# Fitting a minibinder to a tick antigen 5 protein

A tryptophan stands out on one strand of our target, a putative antigen 5 protein from Ixodes ticks. Its indole offers a broad face for packing and an NH for hydrogen bonding, and our minibinder meets it with a strand and a helix. Nobody has measured binding here: all structures and outcomes are computed.

Target sequence: MLDWHNYYRRQRATPPLRYNYNLQAWAQQWAERLALYDVIEHRPPQPDPYNRMGENIYWMTLTKPNFVPSEREVTTLWYNEIHKYNYRNPWYSPQTSHFTQMVWKATTLVGCGYARSHYSGTTYVVCNYWPQGNIHGEFANNVR

Starting binder: DDFDDFDDDDEVLLVRQRYRHGDDIYVVRAYVEVDEDDGTALVYARYRVETEDDDEFKSPGYRMPYEDFDEDAVLAANHLVQQVFADILSQ

Folding the sequences together gives this model.
Amino acid sequence: MLDWHNYYRRQRATPPLRYNYNLQAWAQQWAERLALYDVIEHRPPQPDPYNRMGENIYWMTLTKPNFVPSEREVTTLWYNEIHKYNYRNPWYSPQTSHFTQMVWKATTLVGCGYARSHYSGTTYVVCNYWPQGNIHGEFANNVR
Amino acid sequence: DDFDDFDDDDEVLLVRQRYRHGDDIYVVRAYVEVDEDDGTALVYARYRVETEDDDEFKSPGYRMPYEDFDEDAVLAANHLVQQVFADILSQ
Repeated sequence: MLDWHNYYRRQRATPPLRYNYNLQAWAQQWAERLALYDVIEHRPPQPDPYNRMGENIYWMTLTKPNFVPSEREVTTLWYNEIHKYNYRNPWYSPQTSHFTQMVWKATTLVGCGYARSHYSGTTYVVCNYWPQGNIHGEFANNVR
Repeated sequence: DDFDDFDDDDEVLLVRQRYRHGDDIYVVRAYVEVDEDDGTALVYARYRVETEDDDEFKSPGYRMPYEDFDEDAVLAANHLVQQVFADILSQ
């Protein structure tokens, strides 16, 4: 996950992220929660300072045995939202929020986890970020 | 004369996913219909709030080559469901 994030950040002239194992532990717990209930939702608000943690969620429903989406596939799906991003009027959109978080200049840390639902066969990948991106009014300074 | 209107049996459910937005859970189902004569498949979705039976909506679909059915149709269905959720959230 880290290497592909940093590949895409380099394409946006943006400093690399560093990996963080506390963020990984948070992301892993949430991925397991999503897989348990098969409902996509962001983590509810957390107490300070964890309320400033960003979050991207990937999911894919495939029935192939032992399917694990590649790190390239996950990050490319998120990054390709760039084609919907309006650089002339930079703003939050659910259609571009994964891309903008991946390349958010002020974000310095990432950690990711994944889990598969035994019921649906859906694989969930969660990445958590610090400090959070996608802050209203800050897109022009953080998404290149 | 117009019995072609009843081909609902041709659709195959590929992906079903649930998304919580506020107090509501949206359910999206993506289907494929194969057109063997054209050598294509139509991928489309239906969605509703889980507790509201009357508010089912159909997304715009898109076509793909029939020979790519096994993997490409499933991947397309997953991506379509994700796009539908993004559209719902953009209201």

Each round makes substitutions in the reference, the best design so far. Target residues are labelled as such; all others belong to the binder.

## Round 1: N78D

Would we regret ordering N78D? Probably; predicted binding gets far worse. On the helix, N78 rests against target M60 and hydrogen-bonds to the backbone of target T61. With aspartate, no reliable complex emerges, perhaps because a hydrogen-bond donor gives way to a charge that is costly to bury.

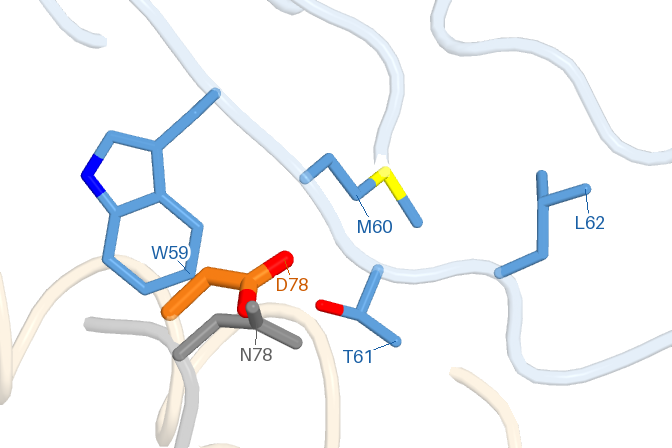
N78D beside target W59, M60 and T61, with the old side chain gray, the new one orange and target residues blue. Each close-up shows one of several predicted models, with close polar atoms joined by dashes; the text follows the consensus of the predictions, so the two can differ.

## Round 2: Q17L and S90A

Which binds more tightly, the Q17L and S90A variant or the reference? The reference, by prediction. Strand residue Q17 touches target I40 and W59 and hydrogen-bonds to target Y124, while S90 only grazes a target loop. The variant's placement is uncertain. Leucine cannot make that hydrogen bond, though either substitution could be responsible.

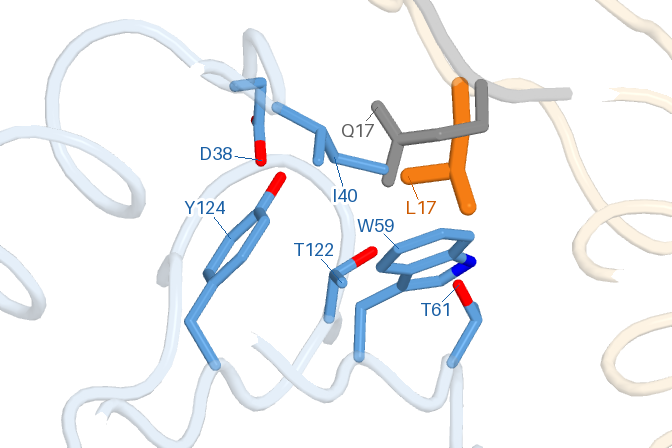
Q17L among target I40, W59 and Y124.

## Round 3: Q82H and S90A

Good or bad for binding: Q82H with S90A? Good, the prediction says, and both enter the reference. On the helix, H82 keeps glutamine's contacts with target W59, including a hydrogen bond to its backbone, and also reaches target L77. A90 settles against target P94 and Q95, and D87 gains a salt bridge to target K84. Fuller packing may explain the gain, but we cannot divide the credit.

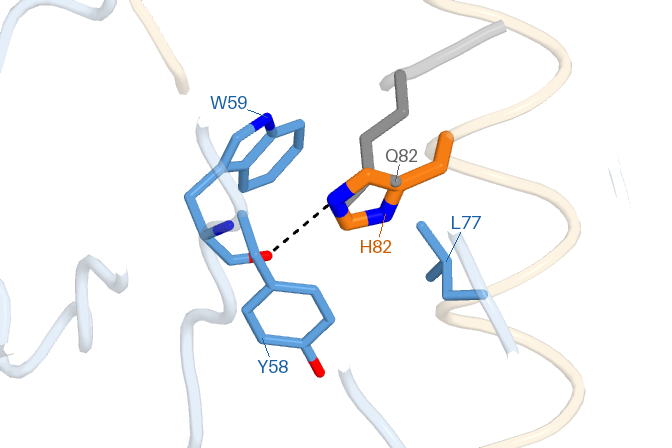
Q82H beside target Y58, W59 and L77.

## Round 4: R20H and L89V

Is R20H with L89V an upgrade? No, a steep predicted downgrade, with no dependable binding mode. Strand residue R20 pairs backbones with target I40 and forms a salt bridge with target E41; helix residue L89 leans on target P94. Shorter, mostly neutral histidine probably forfeits the bridge, and valine has less reach than leucine.

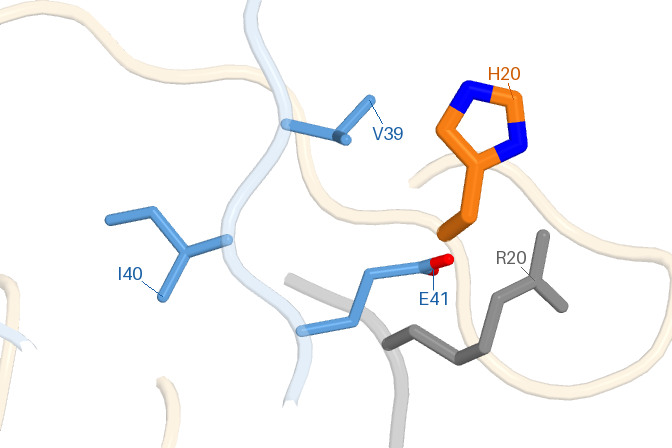
R20H beside target V39, I40 and E41.

## Round 5: V74F and F85H

A quick check on V74F with F85H: gain, loss, or wash? A large predicted loss. On the helix, F74 presses against target L62, which valine only brushed, and H85 still meets target W59. Several contacts elsewhere vanish, including the bridge from D87 to target K84. Added bulk or a more polar ring against the indole might be to blame.

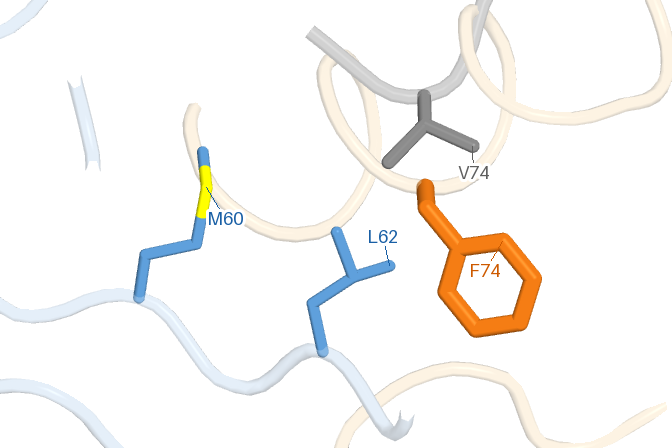
V74F beside target M60 and L62.

## Round 6: F85V and L89E

Would we regret ordering F85V with L89E? Not really; predicted binding is about the same, and the reference stays. Valine still touches target W59, so a ring seems optional at 85. E89 keeps contact with target P94 and adds a hydrogen bond to target Y92. The D87 bridge disappears here too, so it hardly explains the previous loss.

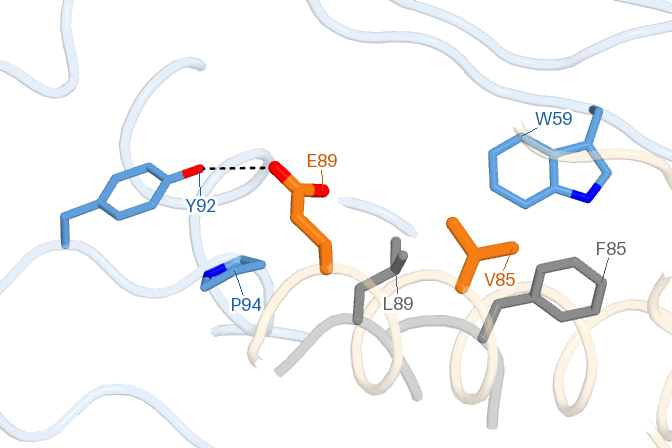
L89E and F85V with target W59, Y92 and P94.

## Round 7: R20Y and N78L

Compare R20Y plus N78L with the reference: which holds the target better? The reference, by a wide predicted margin; the variant cannot be placed with confidence. Tyrosine lacks the charge that pairs with target E41, and leucine lacks the amide that now hydrogen-bonds to target Y58. Either loss could matter.

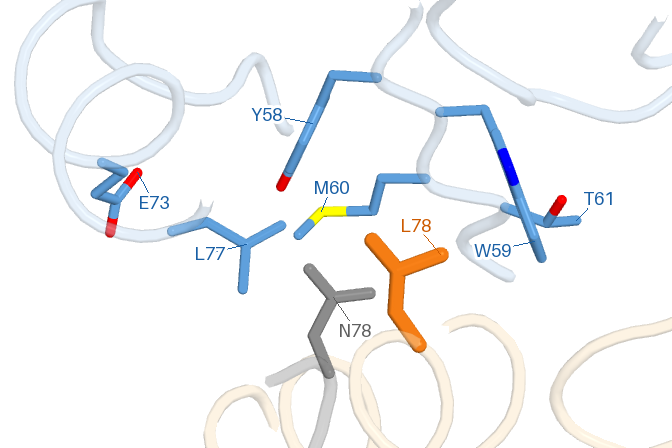
N78L among target Y58, M60 and T61.

## Round 8: Q17N and Q83E

Are Q17N and Q83E good or bad for binding? Very bad, as modelled. The shorter N17 stays against target I40 but hydrogen-bonds to target T61 instead of target Y124. Helix position 83 only skims target K84 before and after, and D87 loses its bridge. These modest shifts do not explain so large a drop.

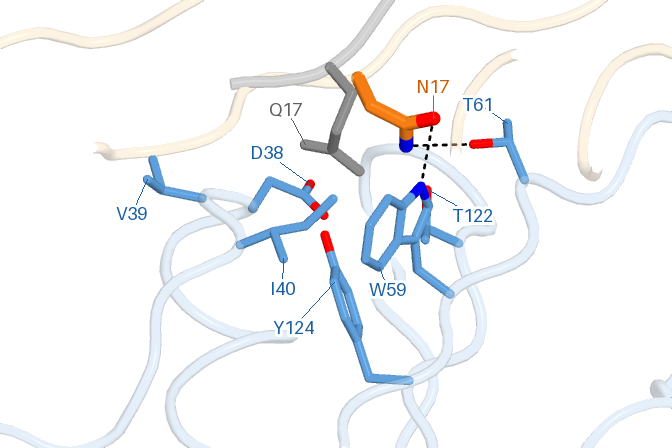
Q17N among target I40, T61 and Y124.

## Round 9: Y19N

Is Y19N an upgrade? No, a severe computed downgrade. Y19, on the strand, covers target I40, and with asparagine no convincing complex forms. A small polar amide is probably a poor partner for that hydrophobic surface.

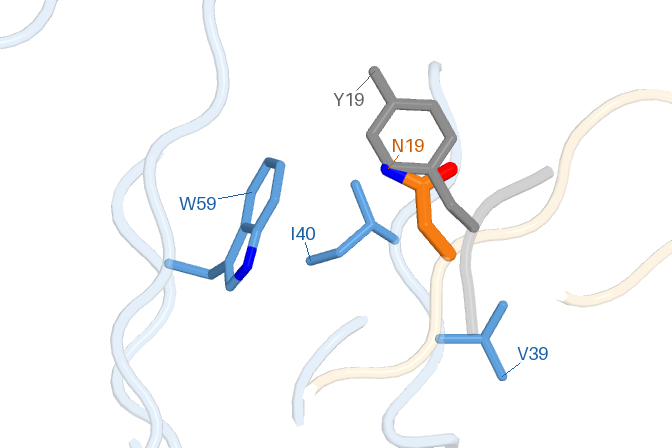
Y19N beside target V39, I40 and W59.

## Round 10: V81S

Gain, loss, or wash for V81S? A predicted gain, and we carry it forward. Where valine on the helix packed against target W59, serine hydrogen-bonds to it. Q17 also regains contact with that tryptophan, and N78 recovers its bond to the backbone of target T61. The hydroxyl may help, or a smaller side chain may simply let the helix seat better.

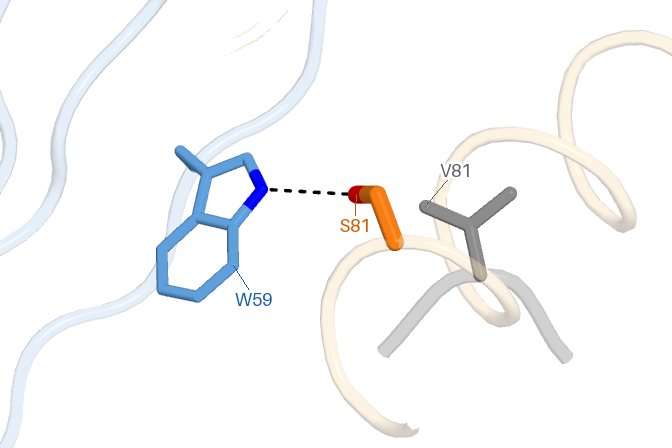
V81S next to target W59.

## Round 11: H82F

Is H82F an order we would regret? Probably; modelled binding falls sharply, leaving no trustworthy arrangement. H82 nestles among target Y58, W59 and L77 and hydrogen-bonds to the tryptophan's backbone. Phenylalanine offers a ring but cannot make the bond that glutamine and histidine share, which suggests this spot needs a polar group.

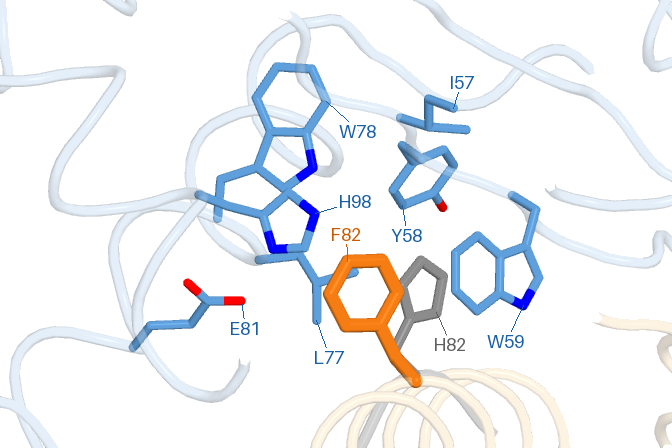
H82F among target Y58, W59 and L77.

## Round 12: E71L

Which binds more tightly, the E71L variant or the reference? The reference is expected to. On the helix, E71 forms a salt bridge with target K64, whereas leucine finds no lasting partner. Losing that charge pair is the likely cost.

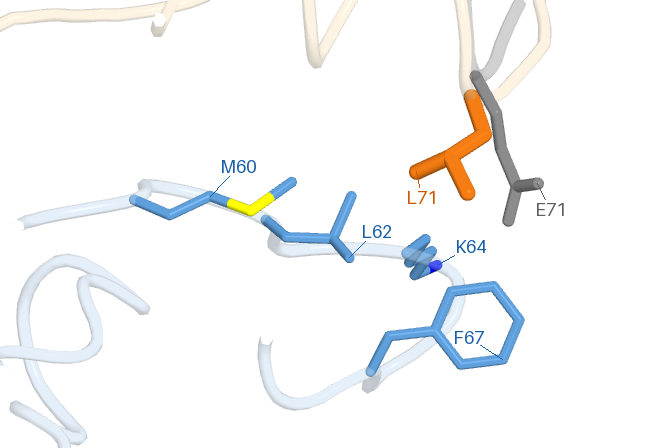
E71L near target L62, K64 and F67.

## Round 13: L75E and L89R

Good or bad: L75E with L89R? Bad, and the predicted drop is large. E75 lies against target M60, which leucine only brushed. R89 stays on target P94 and hydrogen-bonds to target Y92, but A90 leaves that loop and H79 loses its bond to target E73. A charge beside methionine, or a nudged helix, could account for it.

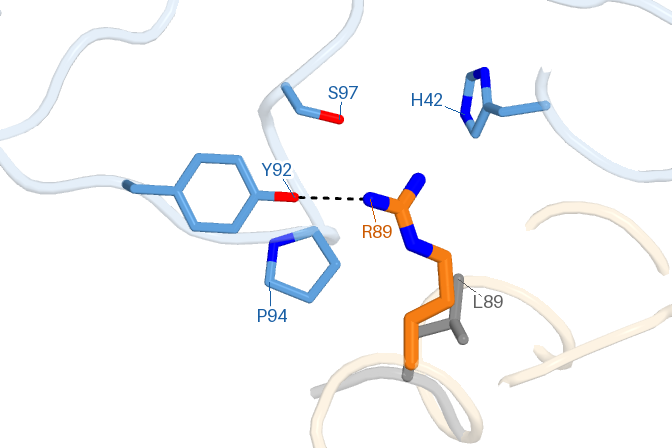
L89R among target H42, Y92 and P94.

## Round 14: V15F and F85Y

Is V15F with F85Y an upgrade? Yes, a predicted upgrade, and both join the reference. On the strand, F15 rests on target T61, which valine scarcely reached. Y85 keeps target W59 and adds target I40, while Q17 trades its former contacts for hydrogen bonds to target W59 and T61. Both larger side chains plausibly fill spare room, though neither is tested alone.

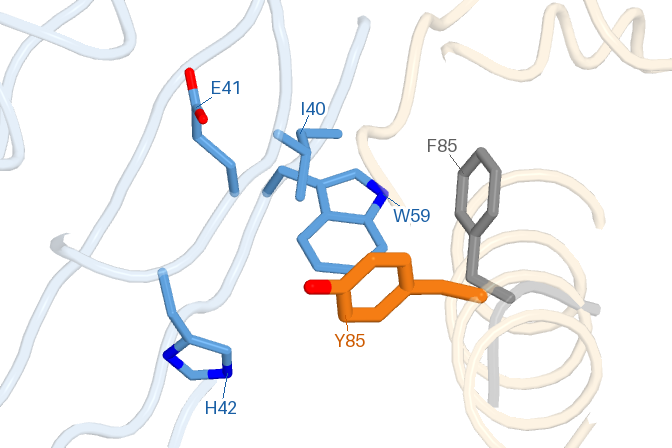
F85Y beside target I40, H42 and W59.

## Round 15: Y19F and H79A

A quick check on Y19F with H79A: gain, loss, or wash? A computed wash, so the reference stands. F19 covers target I40 and W59 as tyrosine does, suggesting the hydroxyl is dispensable. On the helix, A79 gives up a hydrogen bond to target E73 and packing against target L77, at no evident net cost.

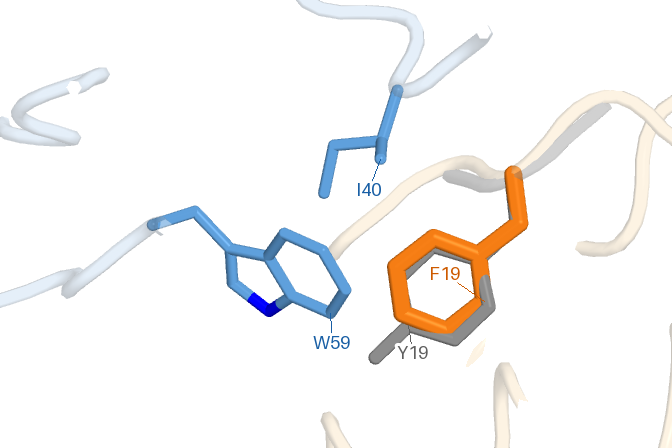
Y19F against target I40 and W59.

## Round 16: Y19M and S81A

Would we regret Y19M with S81A? Not really; expected binding hardly moves, and we keep the reference. Methionine preserves the packing against target I40 and W59. Alanine loses serine's hydrogen bond to that tryptophan, hinting that smallness matters more at 81, although methionine could be compensating.

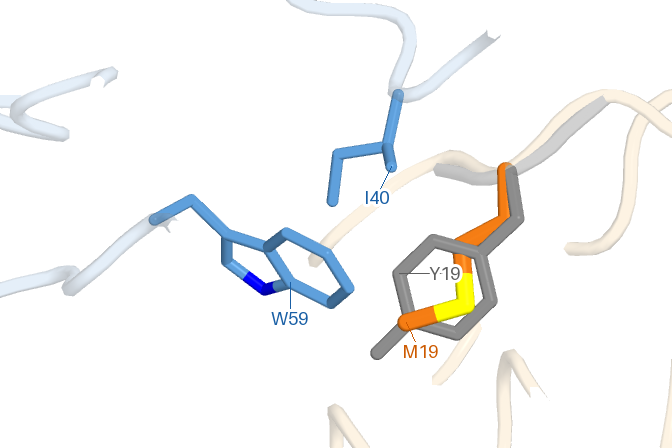
Y19M against target I40 and W59.

## Round 17: L89I

Compare L89I with the reference: which binds more tightly? Neither; they look equivalent in prediction, and leucine stays. Both isomers lie against target P94, which seems indifferent to where the side chain branches.

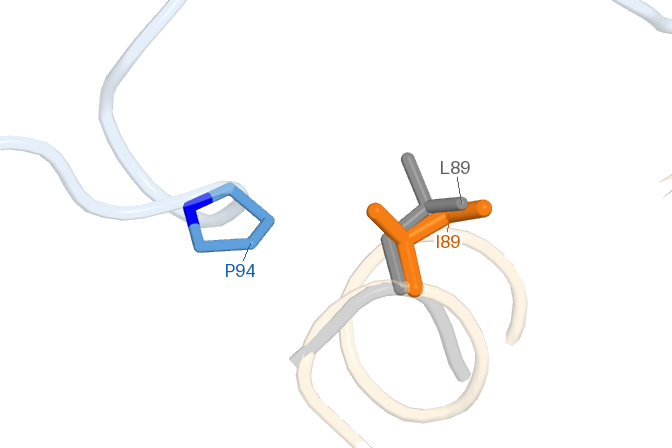
L89I next to target P94.

## What this target wants

The best design comes from round 14 and carries V15F, V81S, Q82H, F85Y and S90A. Its interface is confidently modelled, and its predicted binding is far better than the starting binder's.

Final binder: DDFDDFDDDDEVLLFRQRYRHGDDIYVVRAYVEVDEDDGTALVYARYRVETEDDDEFKSPGYRMPYEDFDEDAVLAANHLSHQVYADILAQ

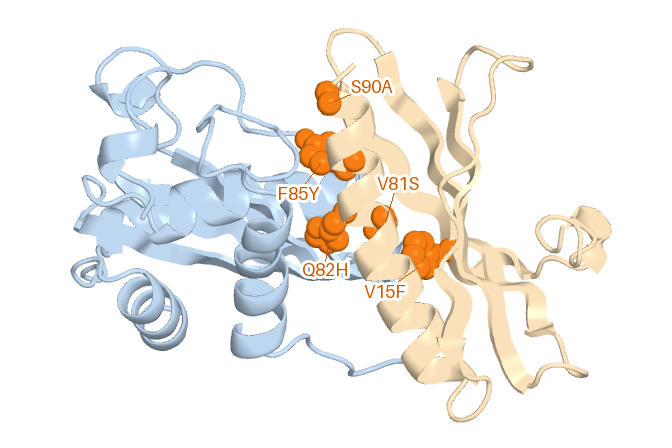
The whole final complex, with the target pale blue, the binder pale orange and side chains that differ from the start as orange spheres.

The predictions favor a binder that surrounds target W59 and I40 while hydrogen-bonding to nearby backbone. Single substitutions give the clearest guidance: asparagine over aspartate at 78, a small residue such as serine at 81, a hydrogen-bonding side chain such as histidine at 82, and glutamate at 71 facing target K64. Position 19 appears to need hydrophobic bulk, whether tyrosine, phenylalanine or methionine.

Paired substitutions point, less firmly, to glutamine at 17, arginine at 20 opposite target E41, aromatic rings at 15 and 85, and alanine at 90. Positions 79 and 89 look more forgiving. Above all, the predictions advise against putting a small polar residue over target I40, or a purely hydrophobic one where the binder meets target K64 or bonds to the backbone of target W59.